Interviewer: The target is an archaeal Roadblock/LAMTOR2 domain-containing protein: MTLVEMVRALRDATKAEAAAVINRDGAVVAADLPPSVSQETFSIMCAAILGAGMTASTELRHAAPHRVVLESEDATVLILEVGRRAMLVLVVPPERHSAELDAIVARFVQAAARELD

The starting antibody Fv is: VH: EVQLVESGGDLVKPGGSLKLSCAASGFTFSDYWMSWVRQTPDKRLEWVATISDDGSSTYYPDTVKGRFTISRDNAKNTLYLQMSSLKSEDTAMYYCTRDIPPLGRRLGVMAYWGQGTSVTVSS VL: NIMMTQSPSSLAVSAGEKVTMNCKSSQSGSPLLDFLDLVAWYQQKPGQSPKLLIYWADLRHSGVPDRFTGSGSGTDFTLTISSVQTEDLAVYYCHQDYGGTGITFGGGTKLEIK

Predicted complex (target, then binder):
């Protein structure tokens, strides 16, 4: 099973607006995004967000975050570490961010990390 | 609180027909996929039918395909199973079930079960 | 079609003992199943409807005691009861959804308390 097929299955299973696995430098590994979304712009900005979170936490002398969550009126964006060098980005309506969603995402992250190692 | 109440089970002769109902309450019925599962006298569980949240998709195992029809009325919060050409092996307790997450799809879980309605097919 | 083989068919133990029961699937296949095992475990006490214990192989449903643990992946799945209580007398069933048209139950494991 390719990582692209896994990302598509994740988006379908969660009814997510967008799903992608991105390297920390912003390079896309696998993505299933709406046609209106610039893949390059989105991936670079998501990588920058995780990097900023790491820097802010380090400045506070805390461990780097395992995830960043962006909450807005109409969307929740989850950005999670995948292995050592990648991240998962998942975009869902806020009401769909449940314990069940988190469980699906955690399982995906484990499987995706194995595929990248 | 989620409640599922089945009704319509009866004693019927082979070749007969029967329609089961399941009244649902305590949740937004139209958000959930629903299923029928039966338990035969030897205590084995067998999936019978599944219907999507809006009723647009239905699924059956080969053992009942063409004889059973699952349907729903989202305005009445009611699930149905129309059974025809009944056989003795259809004798079972029939349960109405609901999936766990409100994601609008079946993700392999029958979280809530009714108390069942008994169907006996005998000469 | 997925076939679920459940073992043992029955067992009897004393209260406080650990029990393990198994389900084996004949195949796996959808892309969803590469990271989400659509396997659940149900408890049916005498005279009652089945009740969900564990879903997606290892998640405990709300209100289920910590002594119930699900594990496994791929084709091999396990339910463990770490310290059996007298109220755990029941038949336990596994089931798998193939992510589409097939849903299959195991034949059950009857647990008796000595």
């Amino acid at each position: 099973m390719t990582l692209v097929e896994m990302v598509r299955a994740l988006r379908d299973a969660t009814k997510a607006e967008a799903a992608a696995v991105i390297n920390r430098d912003g390079a896309v590994v696998a993505a299933d995004l709406p046609p209106s979304v610039s893949q390059e712009t989105f991936s670079i900005m998501c990588a920058a967000i995780l990097g900023a979170g790491m820097t802010a936490s380090t400045e506070l002398r805390h461990a780097a975050p395992h995830r960043v969550v962006l909450e807005s009126e109409d969307a929740t964006v989850l950005i999670l570490e995948v292995g050592r060098r990648a991240m998962l980005v998942l975009v869902v309506p806020p009401e769909r961010h449940s314990a069940e969603l988190d469980a699906i995402v955690a399982r995906f992250v484990q499987a995706a990390a194995r595929e990248l190692d | 609180e989620v409640q599922l109440v089945e009704s319509g089970g009866d004693l019927v002769k082979p070749g007969g027909s029967l329609k089961l109902s399941c009244a649902a309450s305590g949740f937004t019925f139209s958000d959930y996929w629903m299923s029928w599962v039966r338990q035969t006298p030897d205590k084995r569980l067998e999936w019978v039918a599944t219907i999507s949240d809006d009723g647009s998709s239905t699924y059956y195992p080969d053992t009942v395909k063409g004889r059973f029809t699952i349907s729903r009325d989202n305005a009445k919060n009611t699930l149905y199973l129309q059974m025809s050409s009944l056989k003795s092996e259809d004798t079972a307790m029939y349960y109405c079930t609901r999936d766990i997450p409100p994601l609008g799809r079946r993700l392999g879980v029958m979280a809530y079960w009714g108390q069942g309605t008994s169907v006996t097919v005998s000469s | 079609n997925i076939m679920m083989t459940q073992s043992p068919s029955s067992l009897a133990v004393s209260a406080g003992e650990k029990v393990t029961m198994n389900c084996k699937s004949s195949q796996s296949g959808s892309p969803l199943l590469d990271f989400l095992d659509l396997v659940a475990w149900y408890q049916q006490k005498p005279g009652q409807s089945p009740k969900l214990l564990i879903y997606w192989a290892d998640l405990r449903h709300s209100g289920v005691p910590d002594r119930f643990t699900g594990s496994g992946s791929g084709t091999d799945f396990t339910l463990t009861i770490s310290s059996v209580q007298t109220e755990d007398l029941a038949v336990y069933y596994c089931h798998q959804d193939y992510g589409g048209t097939g849903i299959t139950f195991g034949g059950g494991t009857k647990l008796e308390i000595k």

Designer: All structures and outcomes here are computed, judged from the modelled interface rather than measured.

Interviewer: Numbering each chain sequentially, what do heavy D31S, heavy L107M and light L32D do?

Designer: The mutant ranks higher and becomes the baseline. Heavy L107 only grazes target A13 and I104, whereas the flexible methionine settles against I104. Light 32 stays peripheral, heavy 31 makes no steady contact either way, and light D34 gains a hydrogen bond to the target's M1 backbone. No single mutation can take the credit.

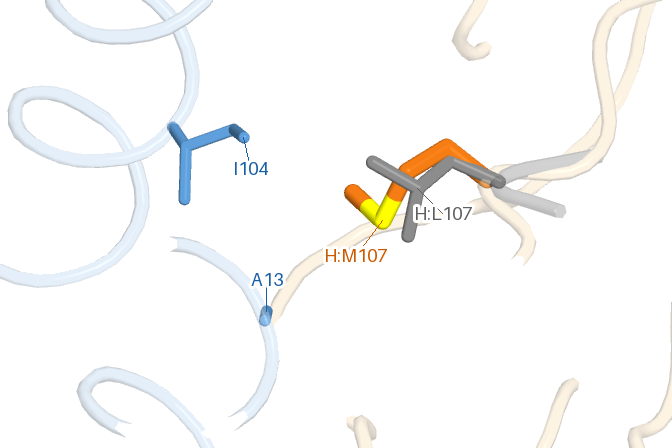
Heavy L107M near target A13 and I104, with the old side chain gray, the new one orange and target residues blue. The close-ups each come from a single predicted structure, whose polar contacts are dashed; the discussion ignores those that don't recur across predictions.

Interviewer: What about heavy D53T, heavy G104D and light D34S?

Designer: Computed binding goes down. Heavy 53 loses its salt bridge to target K15, and heavy 104 trades a backbone hydrogen bond with target A13 for packing against K15. Light S34 still touches target M1 but loses the hydrogen bond. Together, those polar losses probably outweigh the new packing.

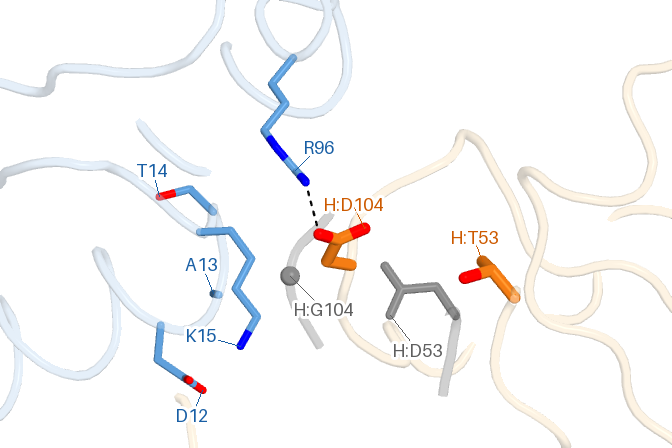
Heavy G104D and D53T near target A13 and K15.

Interviewer: And heavy L103G alone?

Designer: It is predicted to be helpful, and the baseline takes it on. The leucine lies against target I104, while glycine merely brushes A13 and K15. However, heavy P102 gains packing on target T14, so removing the side chain may let this loop, CDR-H3, seat better.

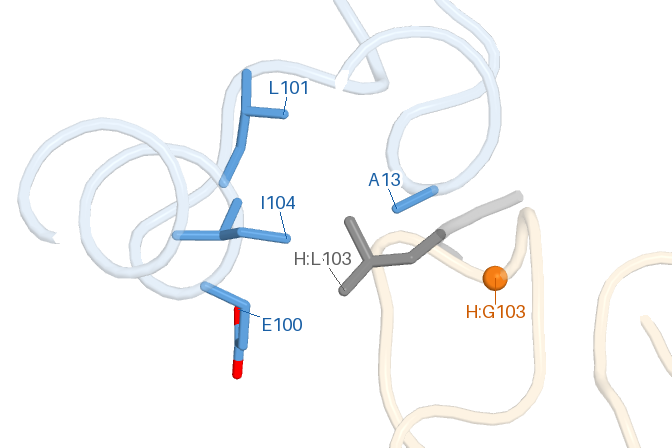
Heavy L103G near target A13 and I104.

Interviewer: Suppose we add heavy P102R, heavy R105I and light D34Y.

Designer: That ranks far lower, with no reliable bound structure. In the baseline, heavy P102 meets target T14 and L101, heavy R105 rests on A13, and light D34 bonds to M1. Arginine at 102 might be repelled by target K15 and R96, but any of the mutations could be responsible.

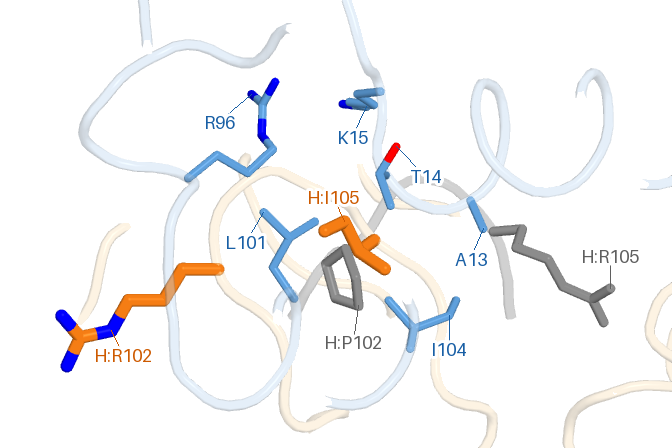
Heavy R105I and P102R, overlaid on the baseline pose, near target A13, K15 and R96.

Interviewer: How do heavy P101L, light L33Y and light Y55F fare?

Designer: They are predicted to be very damaging, and the binding mode becomes uncertain. Heavy P101 only skims target S98 and E100, but light L33 packs against A9 and light Y55 against E100. A ring at 33 may crowd the helix, and phenylalanine at 55 offers no hydroxyl to the glutamate.

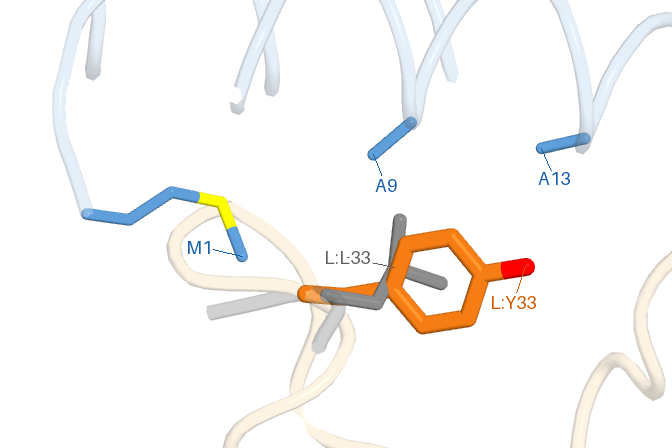
Light L33Y near target M1, A9 and A13.

Interviewer: What happens with light D32L, D34A and H61Y?

Designer: Computed binding drops sharply, leaving no convincing complex. Light H61 has no steady contact to lose, and light D32 is marginal. Light D34 bonds to target M1, but stripping both aspartates from CDR-L1 could also alter the loop's shape.

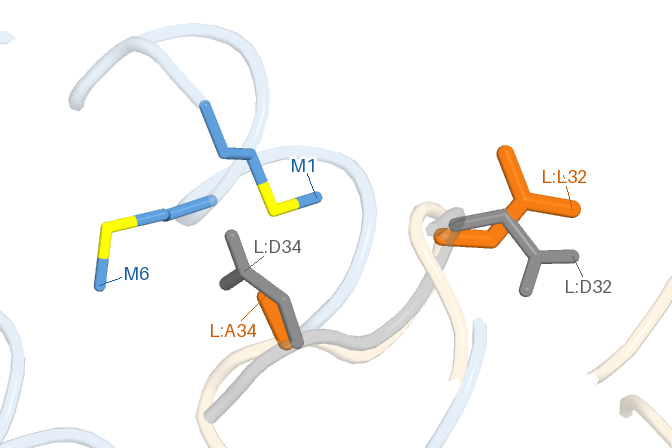
Light D34A and D32L near target M1 and M6.

Interviewer: And heavy G103S with light F35W and D58I?

Designer: The mutant ranks much lower and cannot be placed confidently. Light F35 nestles among target M6, L10, I104, R107 and F108, a largely hydrophobic site where tryptophan may be too big. Isoleucine cannot keep light D58's salt bridge to target R107, and serine may restrict the turn at heavy 103.

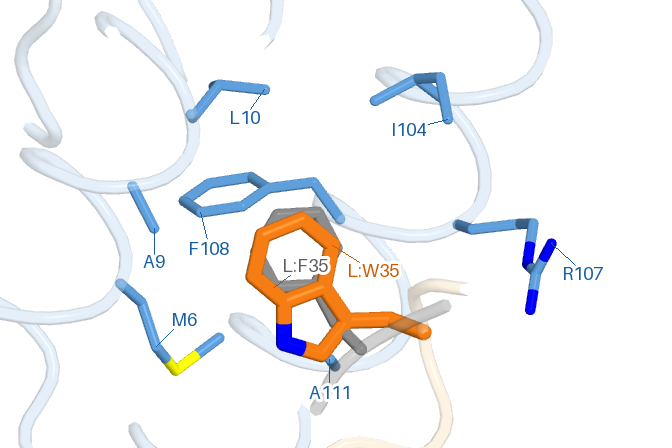
Light F35W near target M6, L10, R107 and F108.

Interviewer: Take heavy D53Q, G103E and G104Y.

Designer: These are predicted to diminish binding greatly. Heavy Y104 packs against target T14, R96 and I104, and light L33 reaches A13, but heavy E103 only grazes K15 and R96. Gone are the K15 salt bridge, the backbone bond to A13 and heavy P102's contact with T14. Added bulk apparently doesn't make up for them.

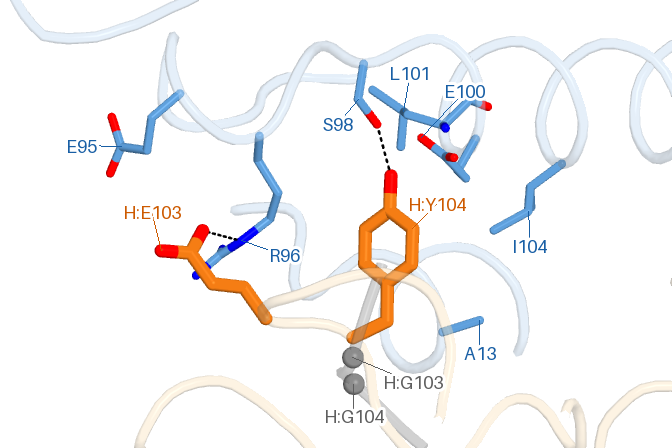
Heavy G104Y and G103E near target A13, R96 and I104.

Interviewer: What of heavy P102D, heavy G103L and light D34A?

Designer: Computed binding goes far down. Heavy 102 gives up target T14 and L101, and its aspartate hardly reaches R96. Leucine at 103 returns to target I104, undoing an earlier gain, while light A34 touches M1 without the hydrogen bond.

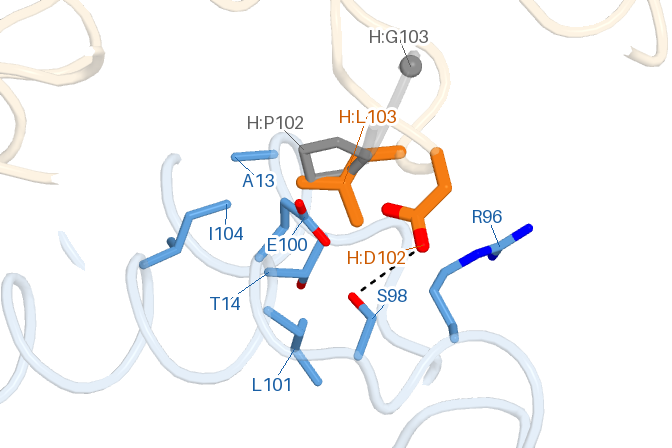
Heavy P102D and G103L near target T14, R96 and I104, with the baseline overlaid on the new pose.

Interviewer: Does heavy G104I alone change anything?

Designer: It is predicted to be severely harmful, with no dependable placement. The glycine bonds backbone to backbone with target A13. That close approach probably needs glycine's small size or flexibility, which fits the lower ranks of the aspartate and tyrosine mutants too.

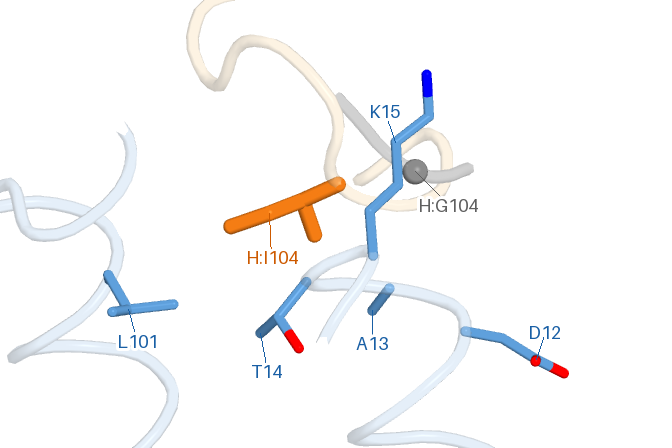
Heavy G104I, overlaid on the baseline pose, near target D12, A13 and K15.

Interviewer: How about heavy D53S, P101R and P102Q?

Designer: This ranks far below the baseline, and its pose is unresolved. It removes the acid paired with target K15 and the proline lying on T14 and L101. It also adds positive charge near target R96, which may be unfavorable.

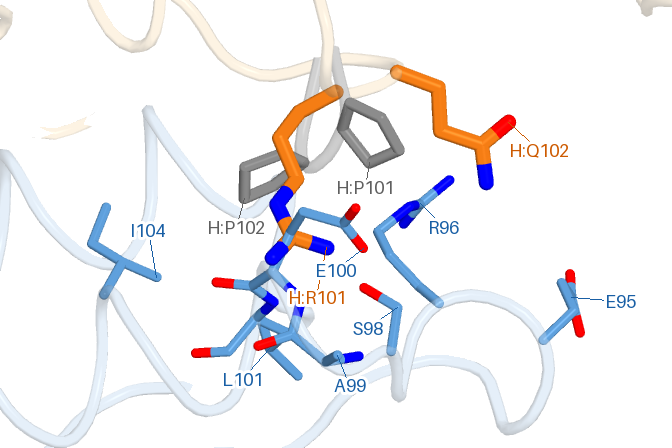
Heavy P102Q and P101R, overlaid on the baseline pose, near target R96, E100 and L101.

Interviewer: And heavy D53Y with light D34I and F35I?

Designer: A large fall in computed binding, without a trustworthy structure. Neither aspartate's replacement can make the same side-chain bond, to target K15 or M1. Isoleucine at light 35 stays hydrophobic but may fill that site less well than a flat ring.

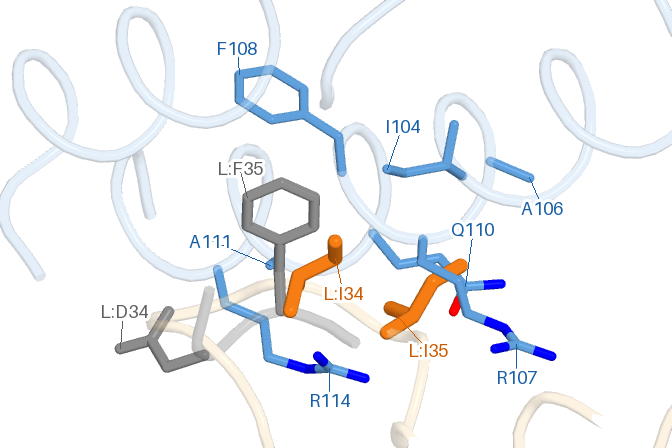
Light F35I and D34I, overlaid on the baseline pose, near target I104, R107 and F108.

Interviewer: What does light D32M do by itself?

Designer: It is predicted to be highly damaging. The aspartate skims target M1 and A9, the methionine skims only M1, and light L33 gains contact with A13. Those shifts don't explain the loss. Perhaps aspartate supports the loop's shape or suits an exposed spot better than a greasy side chain.

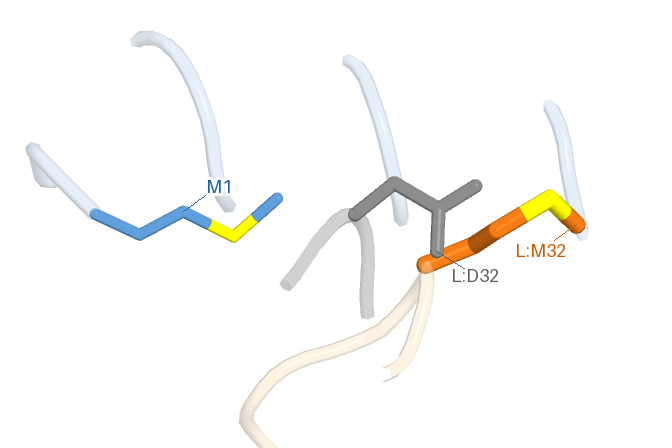
Light D32M near target M1.

Interviewer: Consider heavy P102Y, heavy M107Y and light F35L.

Designer: They rank much lower, and no clear binding mode emerges. Tyrosines may crowd the spots where heavy P102 meets target T14 and heavy M107 now lightly touches A13 and I104. Leucine also shrinks light F35's broad hydrophobic surface.

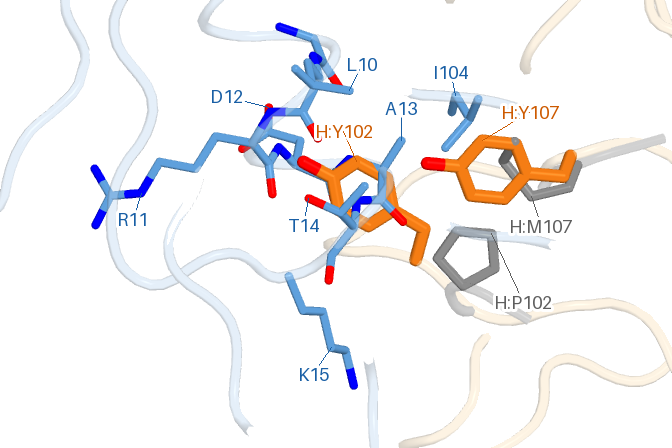
Heavy P102Y and M107Y, overlaid on the baseline pose, near target A13, T14 and I104.

Interviewer: And heavy R105L?

Designer: Computed binding falls steeply, and the complex is uncertain. The arginine's packing on target A13 hardly accounts for that. It forms a salt bridge with target D12 in the starting design, so its charge may still matter nearby.

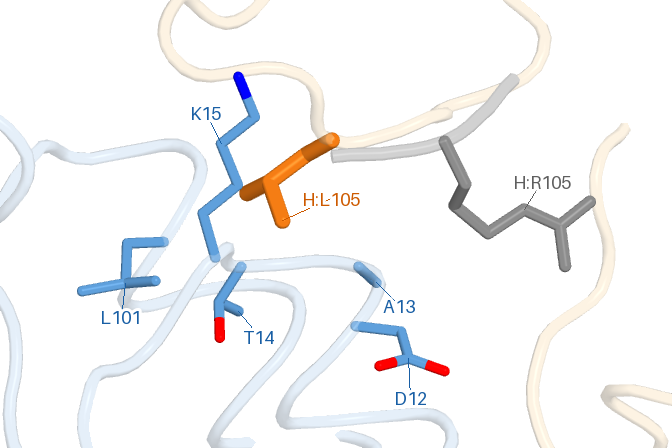
Heavy R105L, overlaid on the baseline pose, near target D12 and A13.

Interviewer: What about light P31I?

Designer: It is predicted to be harmful. Both residues just brush target M1, so contacts offer no explanation. Proline may help hold CDR-L1 in shape.

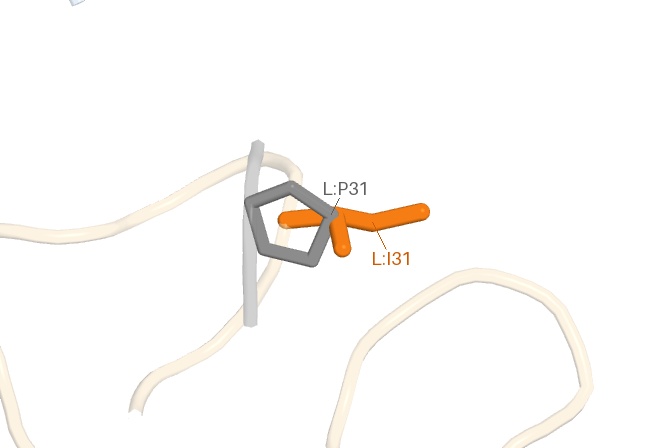
Light P31I, with no target residue close enough to draw.

Interviewer: And heavy D53G, P101V and P102D?

Designer: These are predicted to boost binding, giving a new baseline. Heavy 53 loses its salt bridge to target K15, but heavy D102 leaves T14 and L101 to pair with both K15 and R96, also hydrogen bonding to R96 through backbone. Heavy V101 packs against target E100, which proline only skims. Heavy G104 now bonds to target D12's backbone, and light F35 gains A9. P102D also appears in a much lower-ranked mutant, so it probably depends on context, such as glycine at 103.

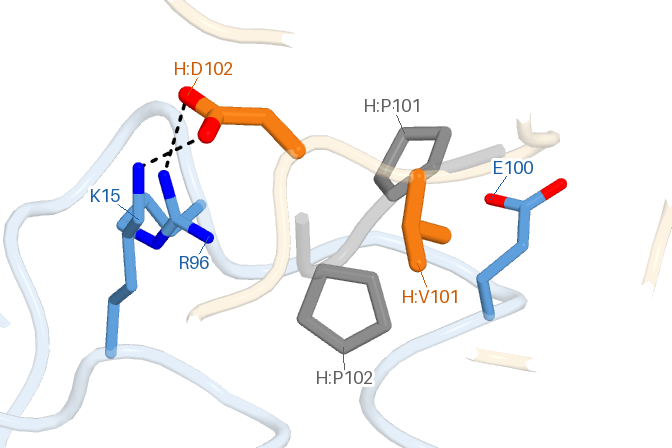
Heavy P102D and P101V near target K15, R96 and E100, with the previous baseline overlaid on the new pose.

Interviewer: Which design comes out best?

Designer: That one, which ranks far above the start and has a confidently predicted interface. It carries heavy D31S, D53G, P101V, P102D, L103G and L107M, plus light L32D.

Its sequence is: VH: EVQLVESGGDLVKPGGSLKLSCAASGFTFSSYWMSWVRQTPDKRLEWVATISGDGSSTYYPDTVKGRFTISRDNAKNTLYLQMSSLKSEDTAMYYCTRDIVDGGRRMGVMAYWGQGTSVTVSS VL: NIMMTQSPSSLAVSAGEKVTMNCKSSQSGSPDLDFLDLVAWYQQKPGQSPKLLIYWADLRHSGVPDRFTGSGSGTDFTLTISSVQTEDLAVYYCHQDYGGTGITFGGGTKLEIK

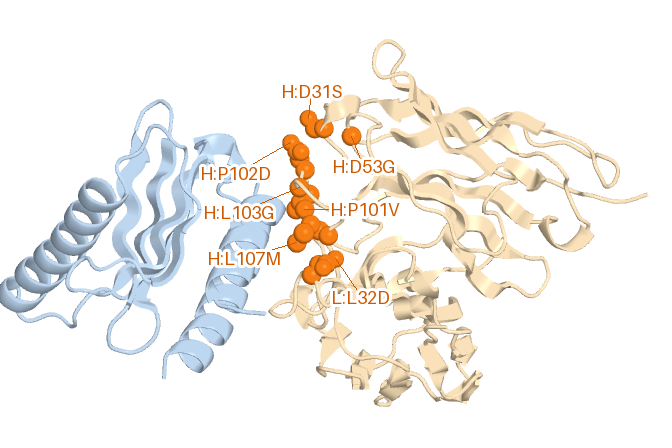
The final complex, with the target pale blue, the binder pale orange and side chains differing from the start as orange spheres.

Interviewer: So what does this target want from a binder?

Designer: The predictions favor hydrophobic packing on its helices, flanked by acids. Light F35 supplies a ring for target M6, A9, L10, R107 and F108. Light W56 covers target E100, A103 and I104, and heavy M107 meets A13 and I104. Heavy V101 and light Y55 rest on target E100. The acids are heavy D102 for target K15 and R96, light D58 for R107, and light D34 for the M1 backbone.

They also favor glycines at heavy 103 and 104, and keeping heavy R105 and light P31 and D32 despite their sparse contacts. They disfavor bulk at the CDR-H3 tip and hydrophobic replacements for the CDR-L1 aspartates. Every mutant replacing light D34 or F35 ranks lower too, though always with other mutations present.